# Side-chain replacements in a minibinder against adenosylcobinamide kinase

The target is adenosylcobinamide kinase from Desulfovibrionales.

Target sequence: MIDLVLGGNKSGKSDFGLELLCRGPRPWTLVATGKSRDLAFRRQITTHRQNRDADIAVREVDTDLAGALGALAPSGGSVLVDSLDFWMFSLAGSRDDGKRMREEFFAGLRDWRGGNLILVSTEMGLGPLAFDGEIRAFARDLGQLNREIASVSTSVYLVVAGLAQKLK

Starting binder sequence: MKLNKEDVEEAVDYVVEMADSANEVKIILNFFARFFDEESLEDVVKELREYYKDDKDVREVLSLF

Predicted starting complex, target first:
Amino acid sequence: MIDLVLGGNKSGKSDFGLELLCRGPRPWTLVATGKSRDLAFRRQITTHRQNRDADIAVREVDTDLAGALGALAPSGGSVLVDSLDFWMFSLAGSRDDGKRMREEFFAGLRDWRGGNLILVSTEMGLGPLAFDGEIRAFARDLGQLNREIASVSTSVYLVVAGLAQKLK
Amino acid sequence: MKLNKEDVEEAVDYVVEMADSANEVKIILNFFARFFDEESLEDVVKELREYYKDDKDVREVLSLF
């Protein structure tokens, strides 16, 4: 199953993504595309503490999200990716071929044979950076990515103020 | 790209609003470095140094720029 979780910054989308991760088969892995001070707290969510055998494993990824997912799928476990927007920032800031890496990611989604796959992303508006055409193009690219993932996802959630609404 | 003063302030505000860790600050600044000129990026980094003056991890990241 593939789930997309959308929300604004600080909406609670990461907490909801962790909740979905822990409803799926073990082992549980968080693929982190940017370090957060809250990573240790996320690994210790109370619902996970009832399981004597499990911590959430953490994998840090800069650009090769498809490679990480390919390595994790054979375990049959569930994977949370947090977040696609920082993955896209990393692609845009690197010398890697962003188009190819996005194509490889979508091929990995089509071929996904692991447990639950939960993808966290941000709705990115025109906000304070609307003045720059390259930044506006990035926001459009992220919106396109989110739409394409939504089309192949089993479920899509919108998180606002800590409350998740199922859209699909 | 050369940023005026208002655009520098908007870029600073964006980093502060969106980044939740020192590594996320670095990721956004690397993104900015693709198309801000060096002077404009330094103006952004200079203001971020003041905002994050009490955050050792972010200060370390900012020293890379």

All structures are computed, and the effect of each replacement is inferred from them rather than measured.

## Helix 2 and target Phe86

In terms of predicted binding, replacing binder Ile28 with Leu is an improvement over the starting sequence. Ile28 rests against target Phe86, whereas leucine also reaches Phe89, suggesting that its shape better fits this aromatic pair. The variant becomes the parent sequence, which changes only when a variant improves on it.

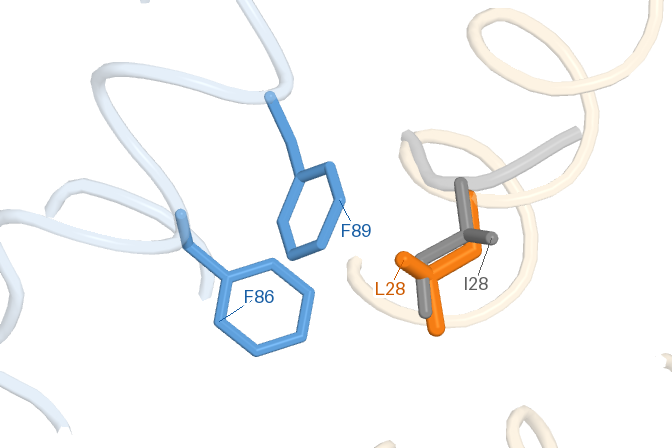
Ile28 to Leu, with the old side chain gray, the new one orange, and target Phe86 and Phe89 blue. The close-ups each come from a single predicted structure, whose polar contacts are dashed; the discussion ignores those that don't recur across predictions.

With Asn23 to Gly, Glu24 to Gln and Phe36 to Tyr, the complex is expected to be far less stable. Gly23 lacks asparagine's hydrogen bond to the target Gly34 backbone, and binder Asp20 loses its salt bridge with target Lys10. These losses may outweigh Tyr36's added contact with target Ile135.

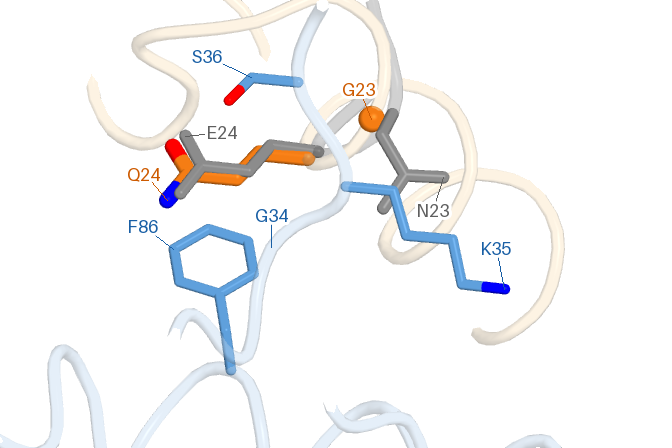
Asn23 to Gly and Glu24 to Gln, near target Gly34 and Phe86.

The short version for Glu24 to Met: much weaker predicted binding. Glutamate lies against target Gly34 and Phe86, but the methionine variant cannot be placed reliably. A nonpolar chain of similar length is apparently no substitute.

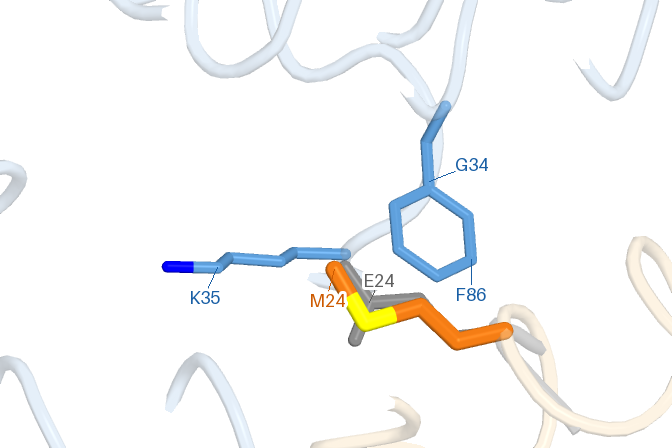
Glu24 to Met, near target Gly34, Lys35 and Phe86.

For modelled binding, Glu24 to Phe with Phe35 to Asn is a large step backward from the parent sequence. Phe35 formerly touched target Glu134, but no dependable arrangement emerges to show which replacement is responsible.

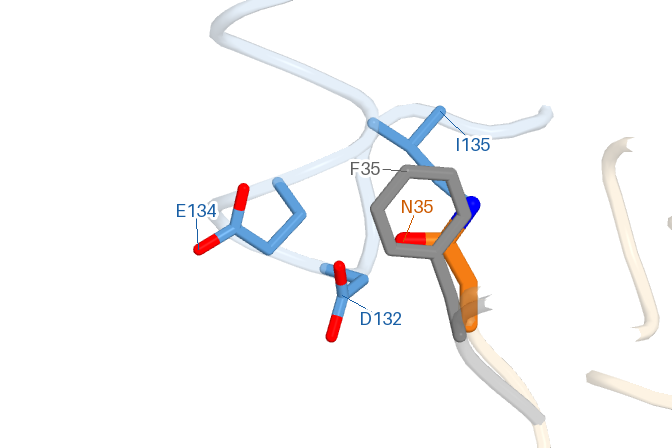
Phe35 to Asn, overlaid on the parent's pose near target Glu134.

## Both helices and the surface from target Phe89 to Phe131

If the binder acquires Tyr14 to Phe, Arg34 to Lys and Phe35 to Leu, the complex is predicted to be more stable. In helix 1, Phe14 keeps target Phe89 and exchanges Leu126 and Leu129 for Met124 and Ile135, nonpolar neighbours that plausibly suit a ring without a hydroxyl. In helix 2, Lys34 adds a hydrogen bond to the target Ser94 backbone, while Leu35 stays against target Glu134. All three replacements are carried forward, their separate contributions unresolved.

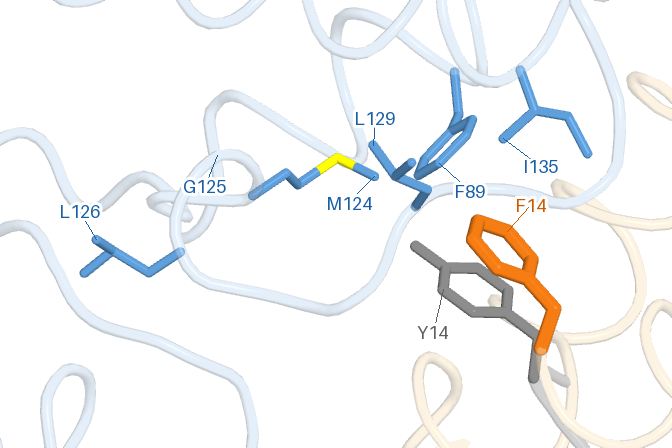
Tyr14 to Phe, among target Phe89, Met124, Leu129 and Ile135.

For Ala11 to Val with Phe31 to Leu, the prediction is weaker binding. Val11 gains target Leu129, while Leu31 gains target Gly93 but gives up Ile135 and Phe138. Leucine may be too small to span the hydrophobic patch that the ring covers.

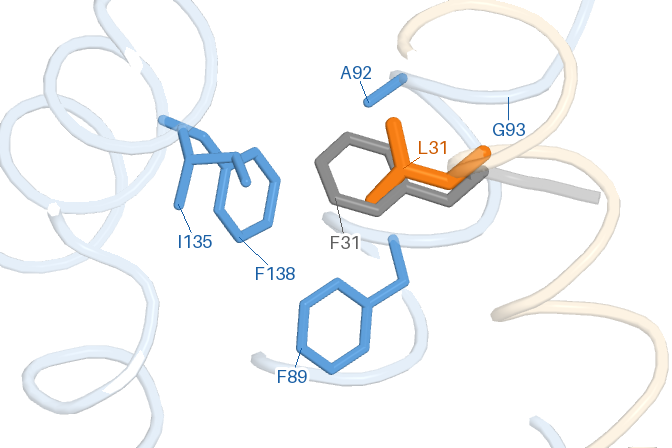
Phe31 to Leu, among target Phe89, Ala92, Ile135 and Phe138.

## The binder's loops and nearby helix positions

In predicted binding, Glu17 to Gln with Ser21 to Leu falls behind the parent sequence. Position 17 only grazes target Asn9 and Lys10 in either form. Leu21, in the loop between the helices, reaches target Lys35 and Phe41, but binder Asp7 and Met18 lose target Phe131 and Phe86, respectively. The added bulk may shift the binder.

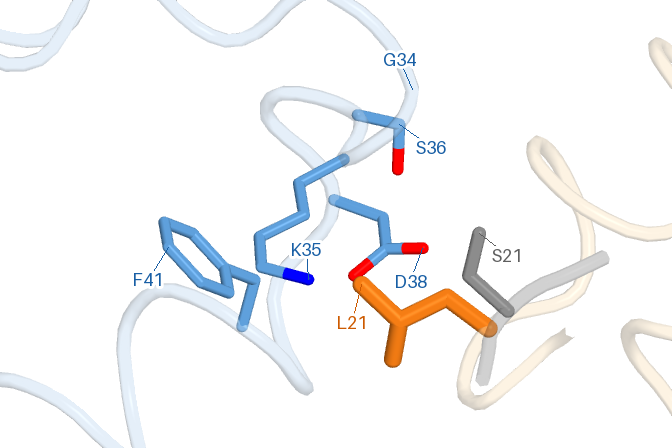
Ser21 to Leu, near target Lys35 and Phe41.

Given Ala11 to Gly and Phe36 to Tyr, the modelled complex is more stable. Tyr36, just beyond helix 2, keeps target Phe131 and adds a hydrogen bond to Asp132, a natural partner for its hydroxyl. Gly11 has little contact with target Phe131, yet binder Phe14 now reaches that ring and Pro128, perhaps because helix 1 settles differently. Binder Lys34 loses its hydrogen bond to target Ser94. Both replacements enter the parent sequence.

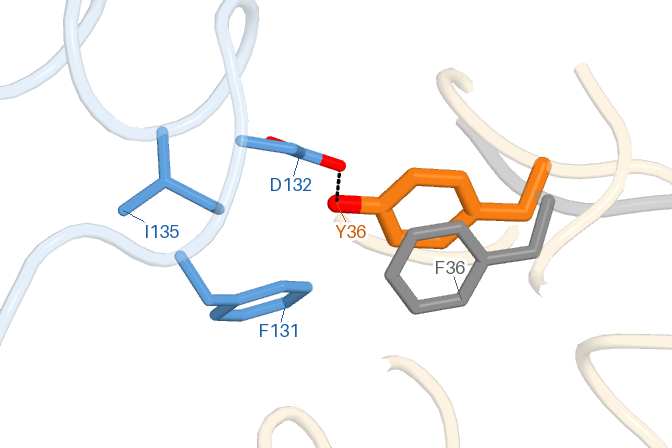
Phe36 to Tyr, beside target Phe131, Asp132 and Ile135.

## The region around target Gly34

In brief, Ile27 to Glu gives much weaker predicted binding. In helix 2, isoleucine sits against target Phe86, Phe89 and Ser90. Glutamate forms a hydrogen bond to Ser90 but loses Phe89 and approaches target Asp62, while binder Asn23 loses its bond to target Gly34. Charge repulsion and poorer hydrophobic packing probably both contribute.

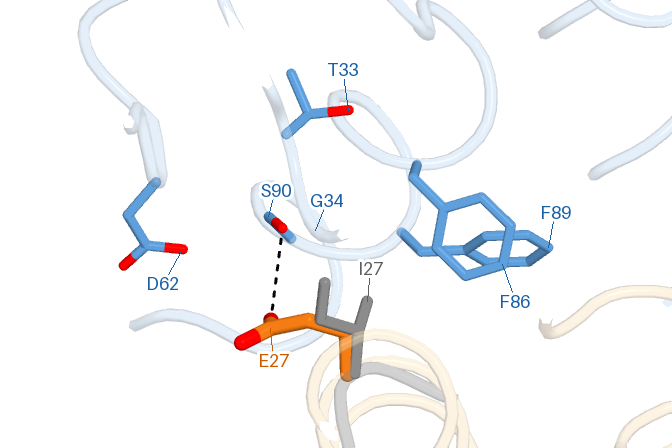
Ile27 to Glu, among target Asp62, Phe86, Phe89 and Ser90.

In terms of predicted binding, combining Glu10 to Lys, Asn23 to Gly and Glu24 to Gln is neither a gain nor a loss. Binder position 10 touches target Phe131 with either charge. Asn23's hydrogen bond to target Gly34 disappears, but a backbone bond from Gln24 to the same residue may compensate. The parent sequence is retained.

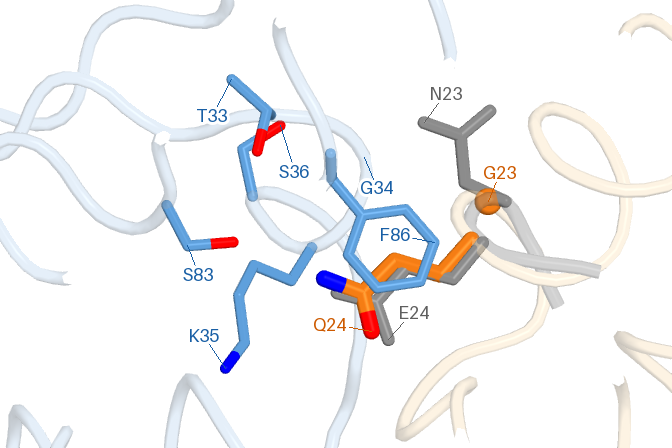
Asn23 to Gly and Glu24 to Gln, near target Gly34, Lys35 and Phe86.

Assuming the binder acquires only Glu24 to Gln, the complex is expected to be less stable. Glutamine keeps target Gly34 and Phe86 and adds Lys35, but binder Phe14, Glu17 and Met18 all lose target Pro128. The backbone bond of the preceding variant is absent, so it may depend on a flexible Gly23.

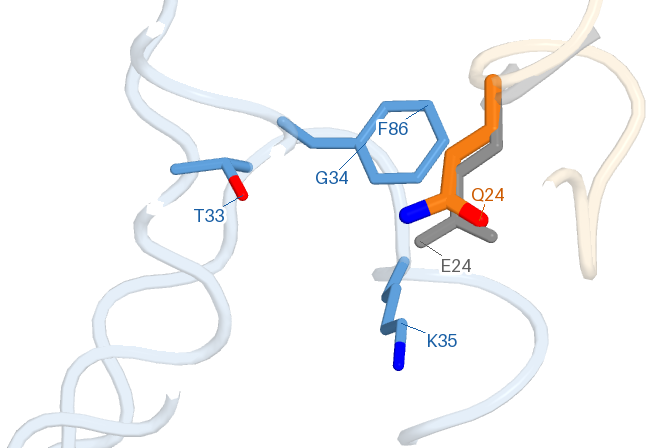
Glu24 to Gln, beside target Gly34, Lys35 and Phe86.

The prediction for Met1 to Ile, Asp20 to Lys and Ser21 to Trp is far weaker binding. In the parent sequence, these positions respectively touch target Asp132, form a salt bridge with target Lys10 and hydrogen-bond to the target Gly34 backbone. The variant has no trustworthy placement, so charge reversal and crowding in the loop remain conjectures.

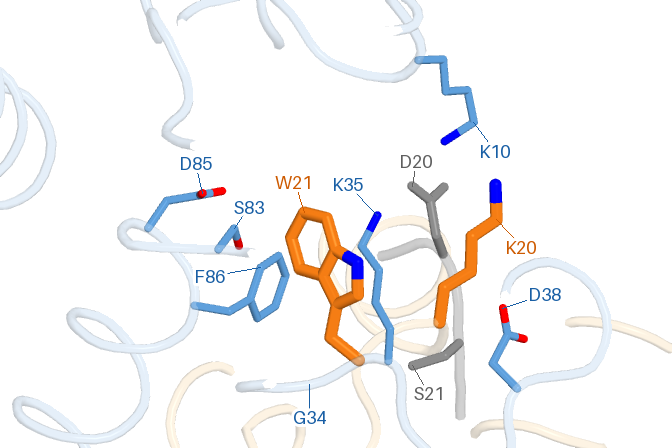
Asp20 to Lys and Ser21 to Trp, overlaid on the parent's pose near target Lys10 and Gly34.

For computed binding, Gly11 to Ala with Asn23 to Gly and Glu24 to Gln is about level with the parent sequence, which is retained. Ala11 makes no consistent target contact. Gln24 hydrogen-bonds to the backbones of target Thr33 and Gly34, possibly offsetting the lost Asn23 bond. The same pair at positions 23 and 24 fares much worse in the earlier variant that also introduces Tyr36, so its effect appears to depend on the surrounding sequence.

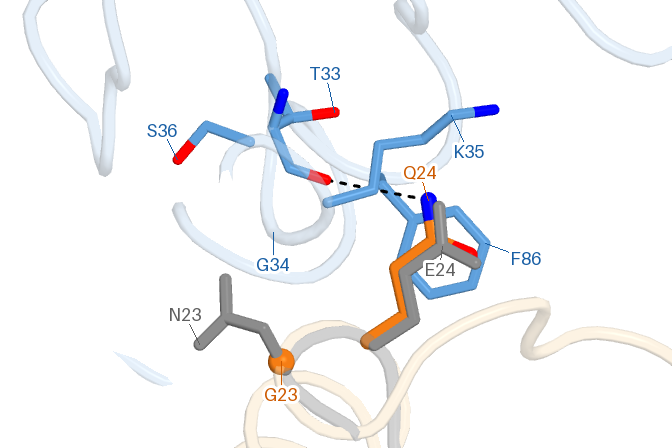
Asn23 to Gly and Glu24 to Gln, near target Thr33, Gly34 and Phe86.

With Asp20 to Arg, Leu28 to Ile and Phe32 to Ile, the complex is predicted to be far less stable. The variant removes the acidic partner of target Lys10, reverses the favorable replacement beside target Phe86 and Phe89, and takes a ring away from target Phe131. Any of these could matter, but its position on the target is too uncertain to interpret.

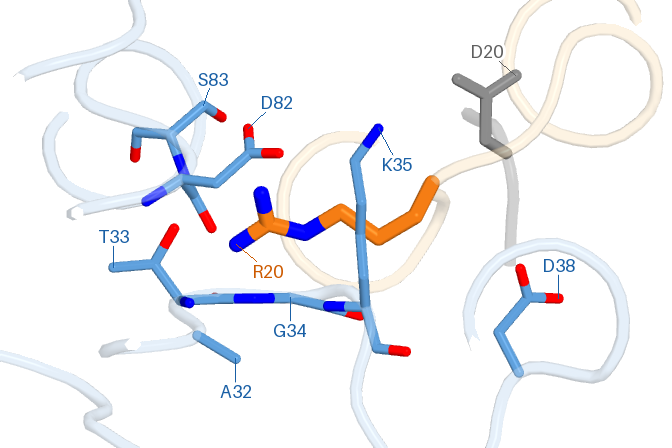
Asp20 to Arg, overlaid on the parent's pose near target Lys35, Asp38 and Asp82.

## Contacts around target Phe131

The short version for Glu24 to Asp with Tyr36 to Phe: much poorer expected binding. Asp24 trades target Gly34 for Lys35. Phe36 still touches target Phe131 and Asp132 but cannot form the hydrogen bond, a result consistent with a useful hydroxyl, although the paired replacement prevents firm attribution.

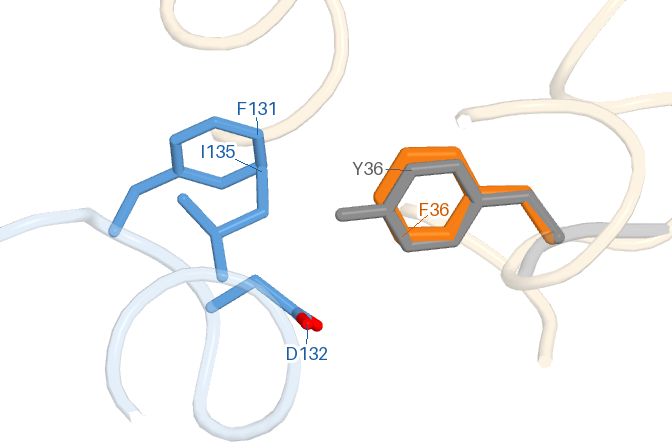
Tyr36 to Phe, beside target Phe131, Asp132 and Ile135.

In modelled binding, the combination of Glu10 to Leu, Phe14 to Tyr and Met18 to Ile is a large step backward. Leu10 keeps target Phe131, but Tyr14 loses target Pro128, Phe131 and Ile135, and Ile18 exchanges target Pro128 for Asn9 and Phe86. A new salt bridge from binder Glu24 to target Lys35 seems insufficient to offset this rearranged helix 1 packing.

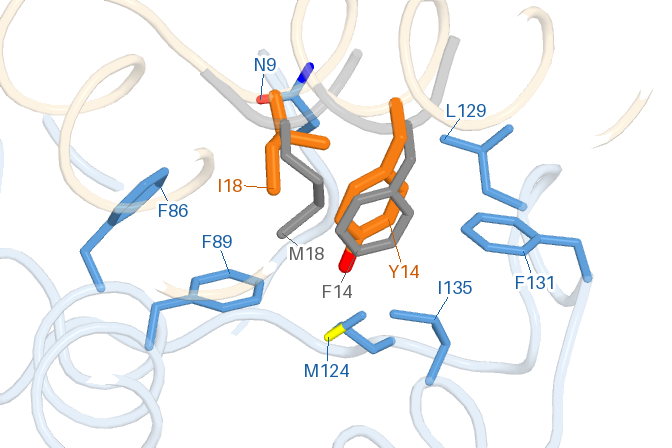
Phe14 to Tyr and Met18 to Ile, among target Asn9, Phe86, Phe89 and Met124.

## The helix 2 face and its preceding loop

If the binder takes on Asp7 to Ser, Glu24 to Met and Ile27 to His, the complex is expected to be far less stable. Asp7 ordinarily touches target Phe131, and the other two meet target Phe86. No reliable geometry explains the result, though Met24 alone is strongly unfavorable in an earlier background.

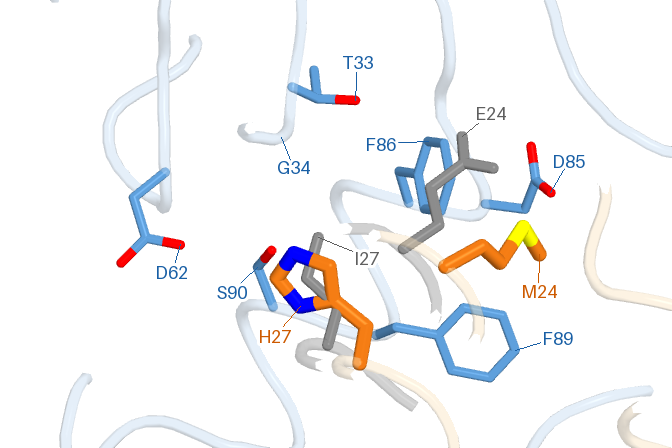
Glu24 to Met and Ile27 to His, near target Gly34, Phe86 and Phe89.

Put briefly, Asp20 to His gives far weaker predicted binding. A hydrogen bond to target Asn9 replaces the salt bridge with target Lys10. Binder Met1 also loses target Asp132, and binder Phe14 and Glu17 lose target Pro128, suggesting that the charge pair helps seat the whole binder.

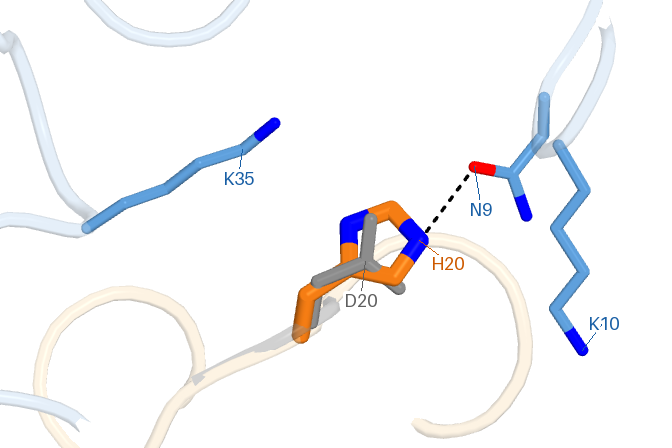
Asp20 to His, near target Asn9, Lys10 and Lys35.

In terms of predicted binding, Glu24 to Asp alone is a step backward from the parent sequence. Aspartate preserves the charge and the contact with target Phe86 but no longer meets Gly34, so side-chain length appears to matter.

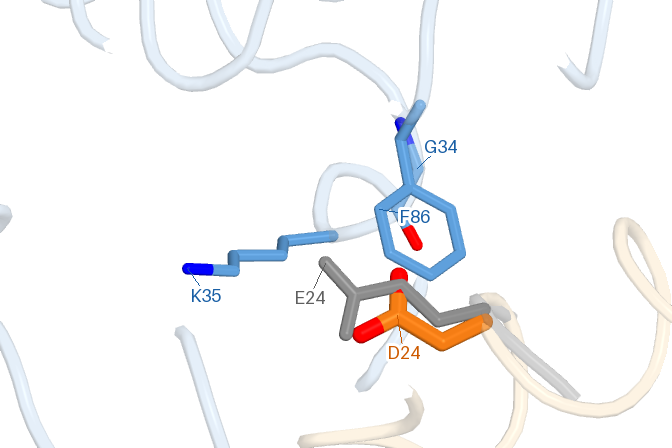
Glu24 to Asp, beside target Gly34, Lys35 and Phe86.

## The interface as a whole

The best design carries Ala11 to Gly, Tyr14 to Phe, Ile28 to Leu, Arg34 to Lys, Phe35 to Leu and Phe36 to Tyr, and is predicted to bind far better than the starting sequence.

Final binder sequence: MKLNKEDVEEGVDFVVEMADSANEVKILLNFFAKLYDEESLEDVVKELREYYKDDKDVREVLSLF

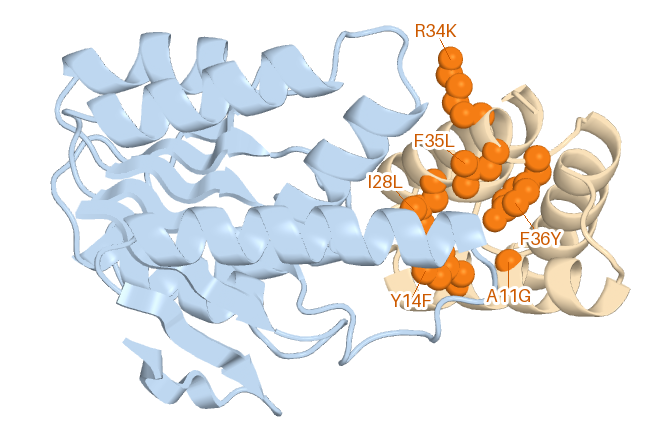
The final complex, with the target pale blue, the binder pale orange and side chains that differ from the start as orange spheres.

The predictions favor a hydrophobic binder face with Ile27 and Leu28 against target Phe86 and Phe89, and phenylalanines at 14 and 31 spanning target Phe89 and Ile135. Around it, they favor Asp20 opposite target Lys10, Glu24 against target Gly34 and Phe86, and Tyr36 hydrogen-bonded to target Asp132. Single replacements support the choices at binder positions 20, 24, 27 and 28, whereas the others, including Gly11, Lys34 and Leu35, rest on combined replacements.

The same predictions argue against removing the negative charge at binder position 20 or introducing one at 27 and, less certainly, against bulk at 21 or a smaller residue at 31. At position 24, they disfavor hydrophobic or shorter side chains and tolerate glutamine only in some sequences that also carry Gly23.